# Nanobody design against a SPRY domain containing protein

The target is a SPRY domain containing protein from Bacillota.

Target sequence: MRILNQDNNIAVRNVLLMLTMEEAAELKDDLERLLSKKALNDHSHINDLEYEHELTISLYDENNIEEFDERIKKLIIQDE

Starting nanobody, numbered sequentially along the chain: QVQLQESGGGLVQAGGSLRLSCAASGSISSIVAMGWYRQAPGKQRELLASIDFRHGPRYADSVKDRFTISRDNAKNTVYLQINSLKPEDTAVYYCNSHVDTIGMRGVPYWGQGTQVTVSS

Modelled complex:
Amino acid sequence: MRILNQDNNIAVRNVLLMLTMEEAAELKDDLERLLSKKALNDHSHINDLEYEHELTISLYDENNIEEFDERIKKLIIQDE
Amino acid sequence: QVQLQESGGGLVQAGGSLRLSCAASGSISSIVAMGWYRQAPGKQRELLASIDFRHGPRYADSVKDRFTISRDNAKNTVYLQINSLKPEDTAVYYCNSHVDTIGMRGVPYWGQGTQVTVSS
């Protein structure tokens, strides 16, 4: 697992997510889609109504990272 | 770049209806959501409705009963149906869009707005 704060581009070790029931249902559907396709480097976004908060979920394989940008490669390899 | 063009505003009598349109052009394949806002004179801009292209429509509680957002994928256009119009619905109505970016949050694009004026 790797966690990036996309506001400041800094790796994070811990996070608390507070989701509404509707947001949790959307996350569930998106996770099912991501797992069923098995597309490496695929992603999904969960947003609140006003698009003030965003959660991005991405699949990765540590042995197959070449399609990610350099910031994401650093995150995966170094946890930084 | 995404460009948004609102249309369908105008002068309408109270109790009437309007259908607002927002046509997207440019880098439209990256759009993941579109929304409608309004701003009346001396008030803050308020969200009315949004449509997430995967998860569907969402509404502010204040407008659920009268407003309907819909999407025409073939034309890259979203609509806002506004029914039972009241003088307090007089405002500039704005469309926005959110785009997908790799590892980053969506960046909103805004239209110029369309005036809706409701006469008694």

All structures and binding effects described here are predicted by computation rather than measured in an experiment.

## Step 1: H55N and R58H

H55N and R58H, both in the binder's CDR2 loop, have a negative predicted effect. Neither the starting design nor this variant is placed reliably on the target, so contacts cannot explain the result. The start remains the current lead.

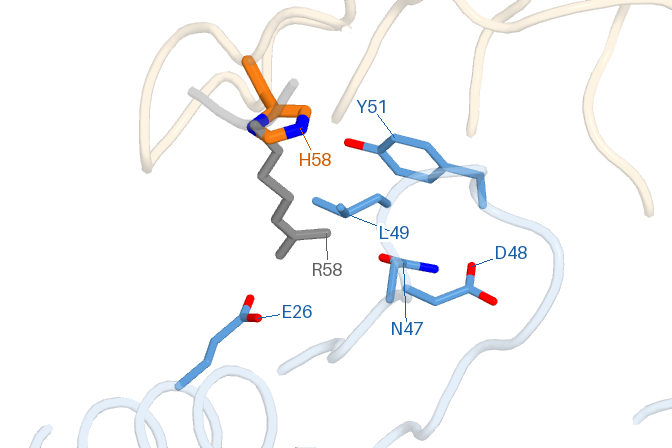
R58H near target E26, N47 and L49, with the old side chain gray, the new one orange and target residues blue. The close-ups each come from a single predicted structure, whose polar contacts are dashed; some don't hold up in repeat predictions, and the text doesn't count them.

## Step 2: R54Q and H55R

R54Q and H55R shift an arginine one place along CDR2, and the predicted effect is negative. The binding geometry stays uncertain, and the pair is dropped.

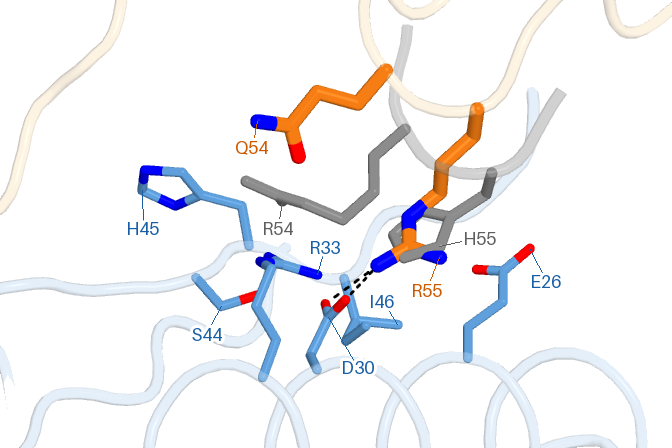
R54Q and H55R near target E26, D30 and R33.

## Step 3: R58I and R105N

For R58I in CDR2 with R105N in CDR3, the predicted effect is negative. Two positive charges disappear, but no dependable model shows what they might contact. Both arginines stay.

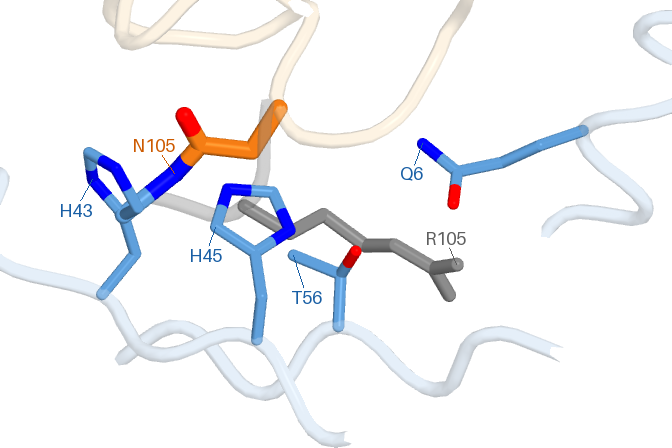
R105N near target Q6, H43 and H45, with the old binder overlaid on the new pose.

## Step 4: R54M and R58E

R54M and R58E give a negative predicted effect and are discarded. They remove one CDR2 charge and reverse another, with the nanobody's placement still unresolved.

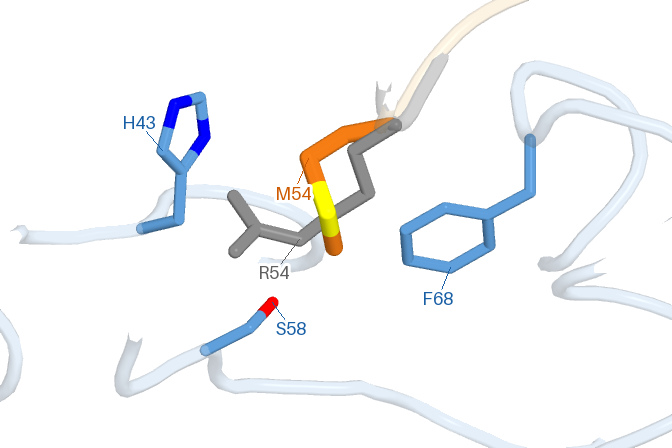
R54M near target H43, S58 and F68, with the old binder overlaid on the new pose.

## Step 5: R58L and Y59L

R58L and Y59L put adjacent leucines in CDR2, with a negative predicted effect. The more aliphatic loop finds no convincing fit, and the current lead is unchanged.

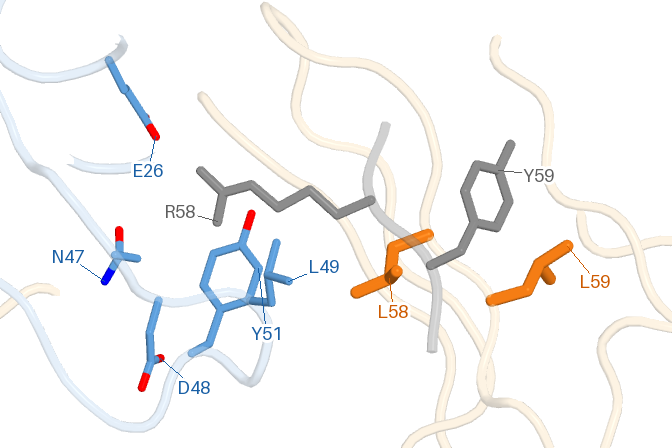
R58L and Y59L near target N47, L49 and Y51.

## Step 6: R58S and M104G

The predicted effect of R58S and M104G is negative. They cut back long side chains in CDR2 and CDR3, but the complex is too uncertain to interpret. Neither is kept.

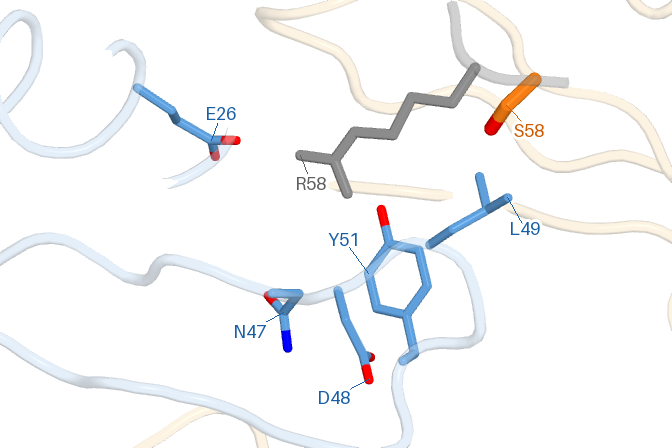
R58S near target E26, D48 and L49.

## Step 7: R54Y and R58I

R54Y and R58I exchange two CDR2 arginines for bulky, uncharged residues, and the predicted effect is negative. There are no trustworthy contacts to compare, and the start remains the current lead.

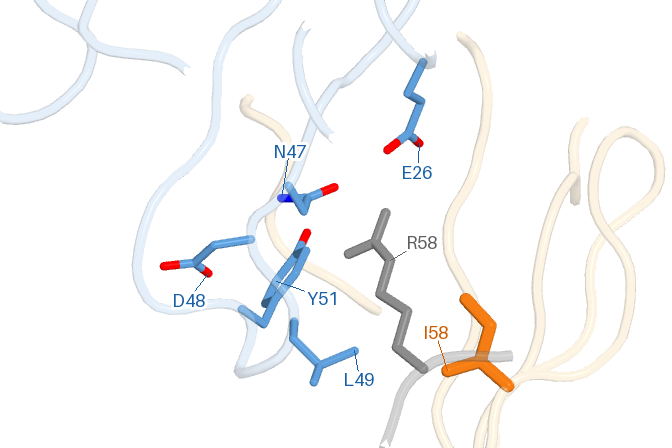
R58I near target E26, L49 and Y51.

## Step 8: H98L and G106L

H98L and G106L, both in CDR3, have a strongly positive predicted effect. The nanobody now takes up a defined position. Its L98 rests against target Y51, while L106 lies against target H45 and E54 and forms a backbone hydrogen bond to E54.

The leucines plausibly supply nonpolar surface that covers the target's aromatic rings, which glycine, lacking a side chain, does poorly. Because they arrive together, neither can take the credit alone. This design becomes the current lead.

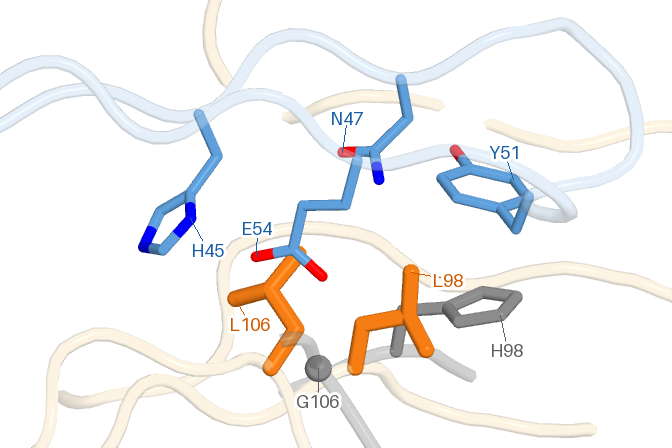
H98L and G106L near target H45, Y51 and E54.

## Step 9: D52N and G103E

With D52N in CDR2 and G103E in CDR3, the predicted effect is positive. Binder D52 has no consistent target partner, and N52 only grazes target Y51. E103 keeps the glycine's backbone hydrogen bond to target Q6 but brings a negative charge near target D69. Binder S50 also loses its hydrogen bond to target Y51.

These contacts do not account for the gain, although removing the charge at position 52 might suit this largely acidic site. Both replacements are carried forward.

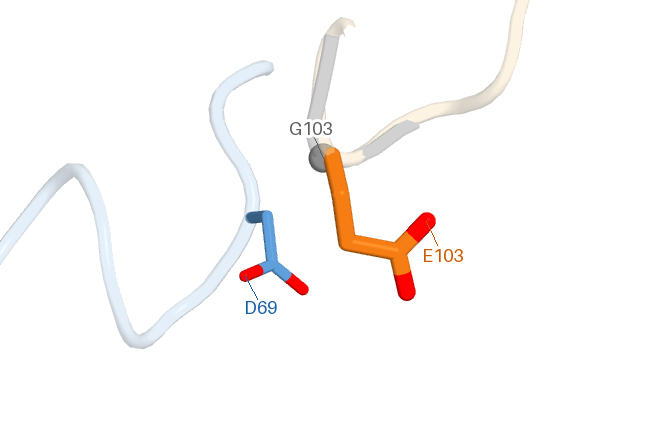
G103E beside target D69.

## Step 10: N52K and E103D

N52K and E103D have a roughly neutral predicted effect. Where N52 hardly reaches the target, K52 forms a salt bridge with target E26 and hydrogen bonds to N47 and the H45 backbone. Binder D103 sits against target D69 but gives up the backbone bond to Q6.

Elsewhere, binder S50 and R105 gain hydrogen bonds to target Y51 and N9, respectively. However, binder A33 leaves target Y51, R54 loses its salt bridge to target D30, and M104 loses its backbone bond to target T56. Gains and losses may simply cancel, and the current lead stands.

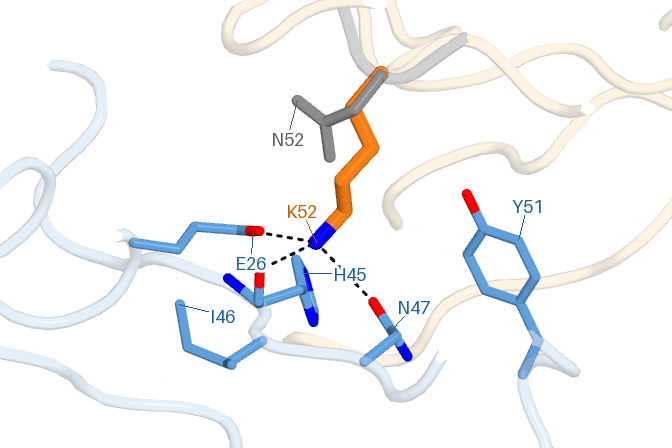
N52K near target E26, H45 and N47.

## Step 11: R54H and L106N

The predicted effect of R54H and L106N is strongly negative. Binder R54 pairs with target D30 and lies along target R33 despite their like charges, whereas the shorter H54 only brushes D29, D30 and R33. Binder N106 keeps the leucine's contacts with target H45 and E54 and adds hydrogen bonds to both. Target Y51 regains its bond with binder S50 but loses contact with A33.

The lost salt bridge, the cost of burying a polar amide, or both could be responsible. Extra hydrogen bonds do not guarantee a better design, and the pair is rejected.

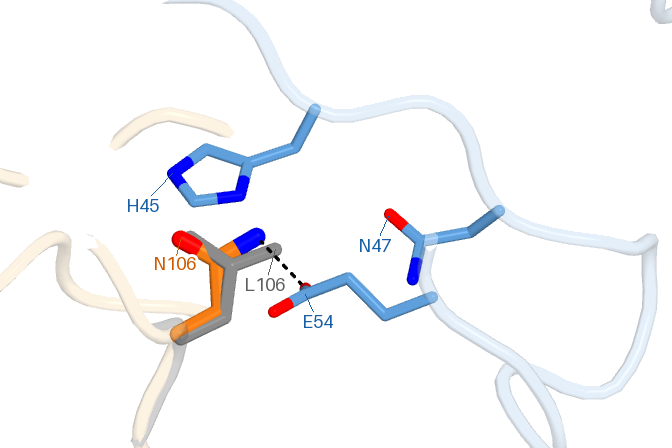
L106N near target H45, N47 and E54.

## Step 12: R58K and M104R

For R58K and M104R, the predicted effect is about neutral. Binder R58 hydrogen bonds to the backbone of target N47 and D48. K58 instead forms salt bridges with target E22 and E26, and both side chains rest on L49.

Binder R104 preserves the methionine's packing against target H43, F68 and I72 and its backbone bond to T56. It loses the bond to target Q6 and hydrogen bonds to target S58 and the N41 backbone. Keeping a positive charge at 58 and a long side chain at 104 may explain the tolerance. The current lead is retained.

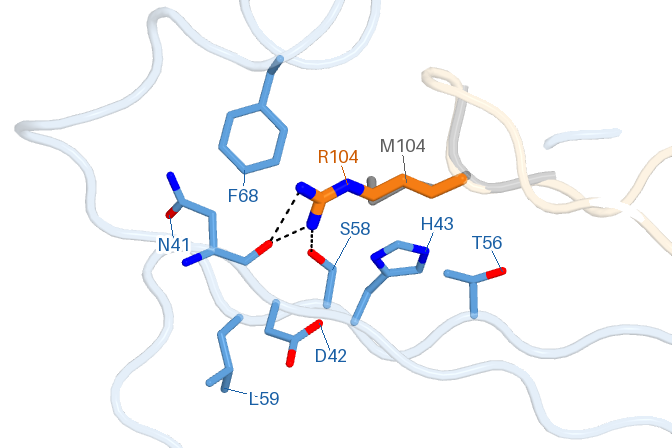
M104R near target N41, H43, T56, S58 and F68.

## Step 13: R54E and R58M

R54E and R58M produce a negative predicted effect. Reversing the charge at binder position 54 switches its salt bridge from target D30 to R33. Binder M58 still covers target L49 but loses the hydrogen bonds to the N47 and D48 backbone, and binder A33 leaves target Y51.

A more negative CDR2 probably suits the nearby acidic residues poorly, even with a new salt bridge. Neither replacement is kept.

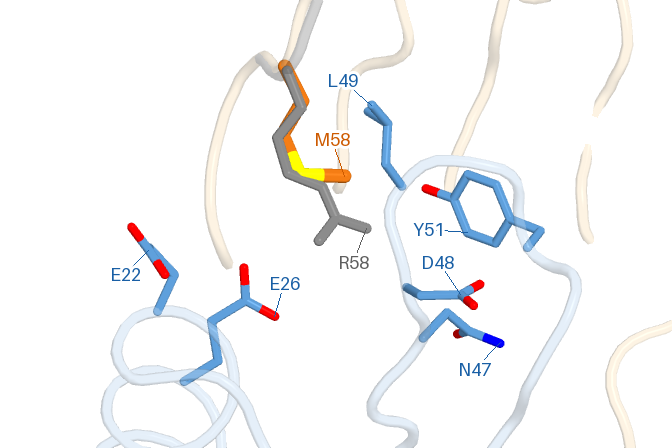
R58M near target E22, E26, N47, D48 and L49.

## Step 14: L98M and M104L

L98M and M104L swap two hydrophobic residues within CDR3, with a positive predicted effect. M98 maintains the contact with target Y51, which binder L106 now also reaches. L104 retains packing against target H43 and I72 and the backbone bond to T56, while losing contacts with target Q6, S58 and F68.

A snugger fit around Y51 or a less flexible side chain at 104 could explain the gain, but this step cannot separate them. Both replacements enter the current lead.

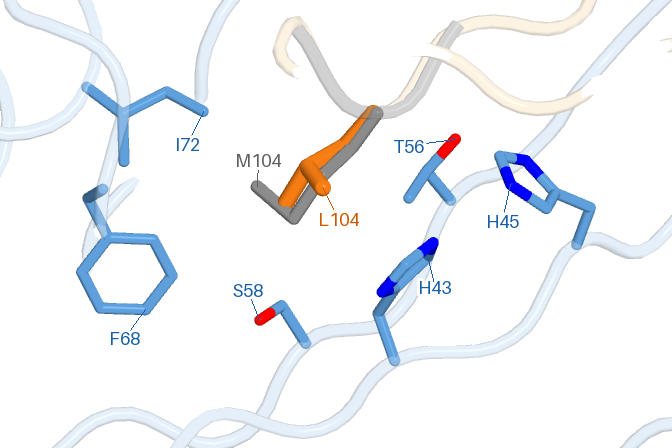
M104L near target H43, T56, F68 and I72.

## Step 15: R58H and E103D

Together, R58H and E103D have a negative predicted effect. In the current lead, R58 now forms salt bridges with target E22 and E26, bonds to the N47 backbone and rests on L49. H58 manages only the L49 contact and a hydrogen bond to E26.

Binder D103 keeps its backbone bond to target Q6 and settles against D69, which binder I102 leaves. Binder L104 and R105 gain hydrogen bonds to target Q6 and N9, respectively. The shorter, mostly uncharged histidine is a plausible cause of the decline, though D103 may contribute. The pair is dropped.

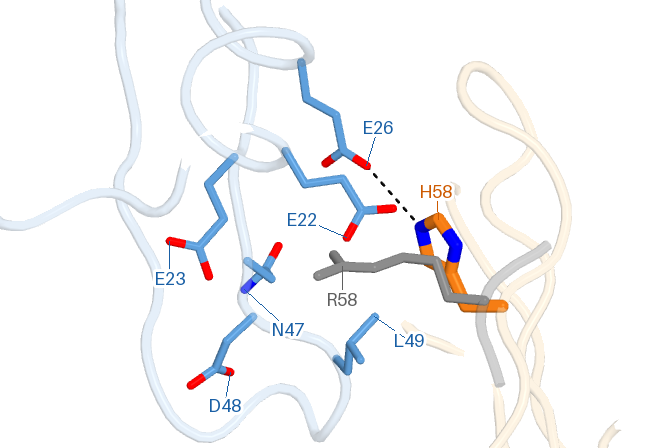
R58H near target E22, E26 and L49.

## Step 16: R58Y and R105N

With R58Y and R105N, the predicted effect is strongly negative. Y58 keeps the packing against target L49 but none of the arginine's polar contacts. Binder R105 lies against target Q6 and bonds to its backbone, whereas N105 only skims Q6, H45 and E54.

Binder L104 gains a backbone bond to Q6, but R54, H55 and I102 lose their respective interactions with target D30, D29 and D69. Removing both arginines appears to loosen both loops, and the current lead stays.

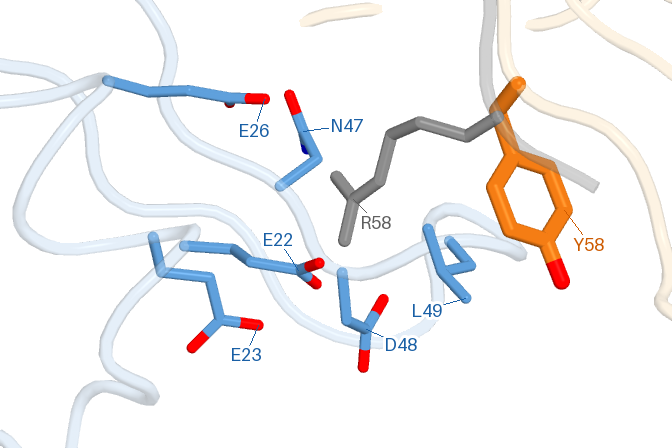
R58Y near target E22, E26, N47 and L49.

## The final design and what the target wants

The best design comes from step 14 and carries D52N, H98M, G103E, M104L and G106L. Its predicted binding is far better than that of the start, with moderate confidence in the modelled interface.

Final sequence: QVQLQESGGGLVQAGGSLRLSCAASGSISSIVAMGWYRQAPGKQRELLASINFRHGPRYADSVKDRFTISRDNAKNTVYLQINSLKPEDTAVYYCNSMVDTIELRLVPYWGQGTQVTVSS

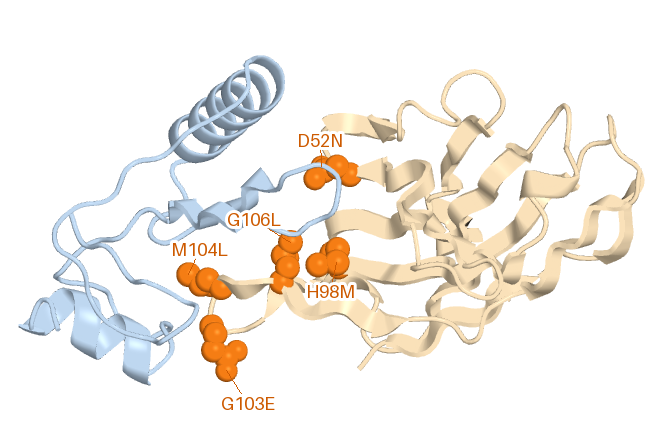
The final complex, with the target pale blue, the binder pale orange and side chains that differ from the start as orange spheres.

The predictions favor a CDR3 with hydrophobic side chains at 98, 104 and 106, covering target Y51, H43, I72 and H45, although arginine appears tolerated at 104. Backbone hydrogen bonds from binder 103, 104 and 106 hold the loop to target Q6, T56 and E54. Binder D100 bonds to target H43 and H45, and R105 to target Q6. Binder A33 adds packing against target Y51, and framework L47 against target L49 and E50.

In CDR2, they favor long, positive side chains facing the target's acidic helical residues: R54 for D30, and arginine or perhaps lysine at 58 for E22 and E26. Binder H55 supports them with a hydrogen bond to D30.

Because every replacement is tested in a pair, these preferences are inferences. The predictions argue against removing positive charge at 54, 58 or 105, and against trading the leucine at 106 for a polar residue merely to add hydrogen bonds.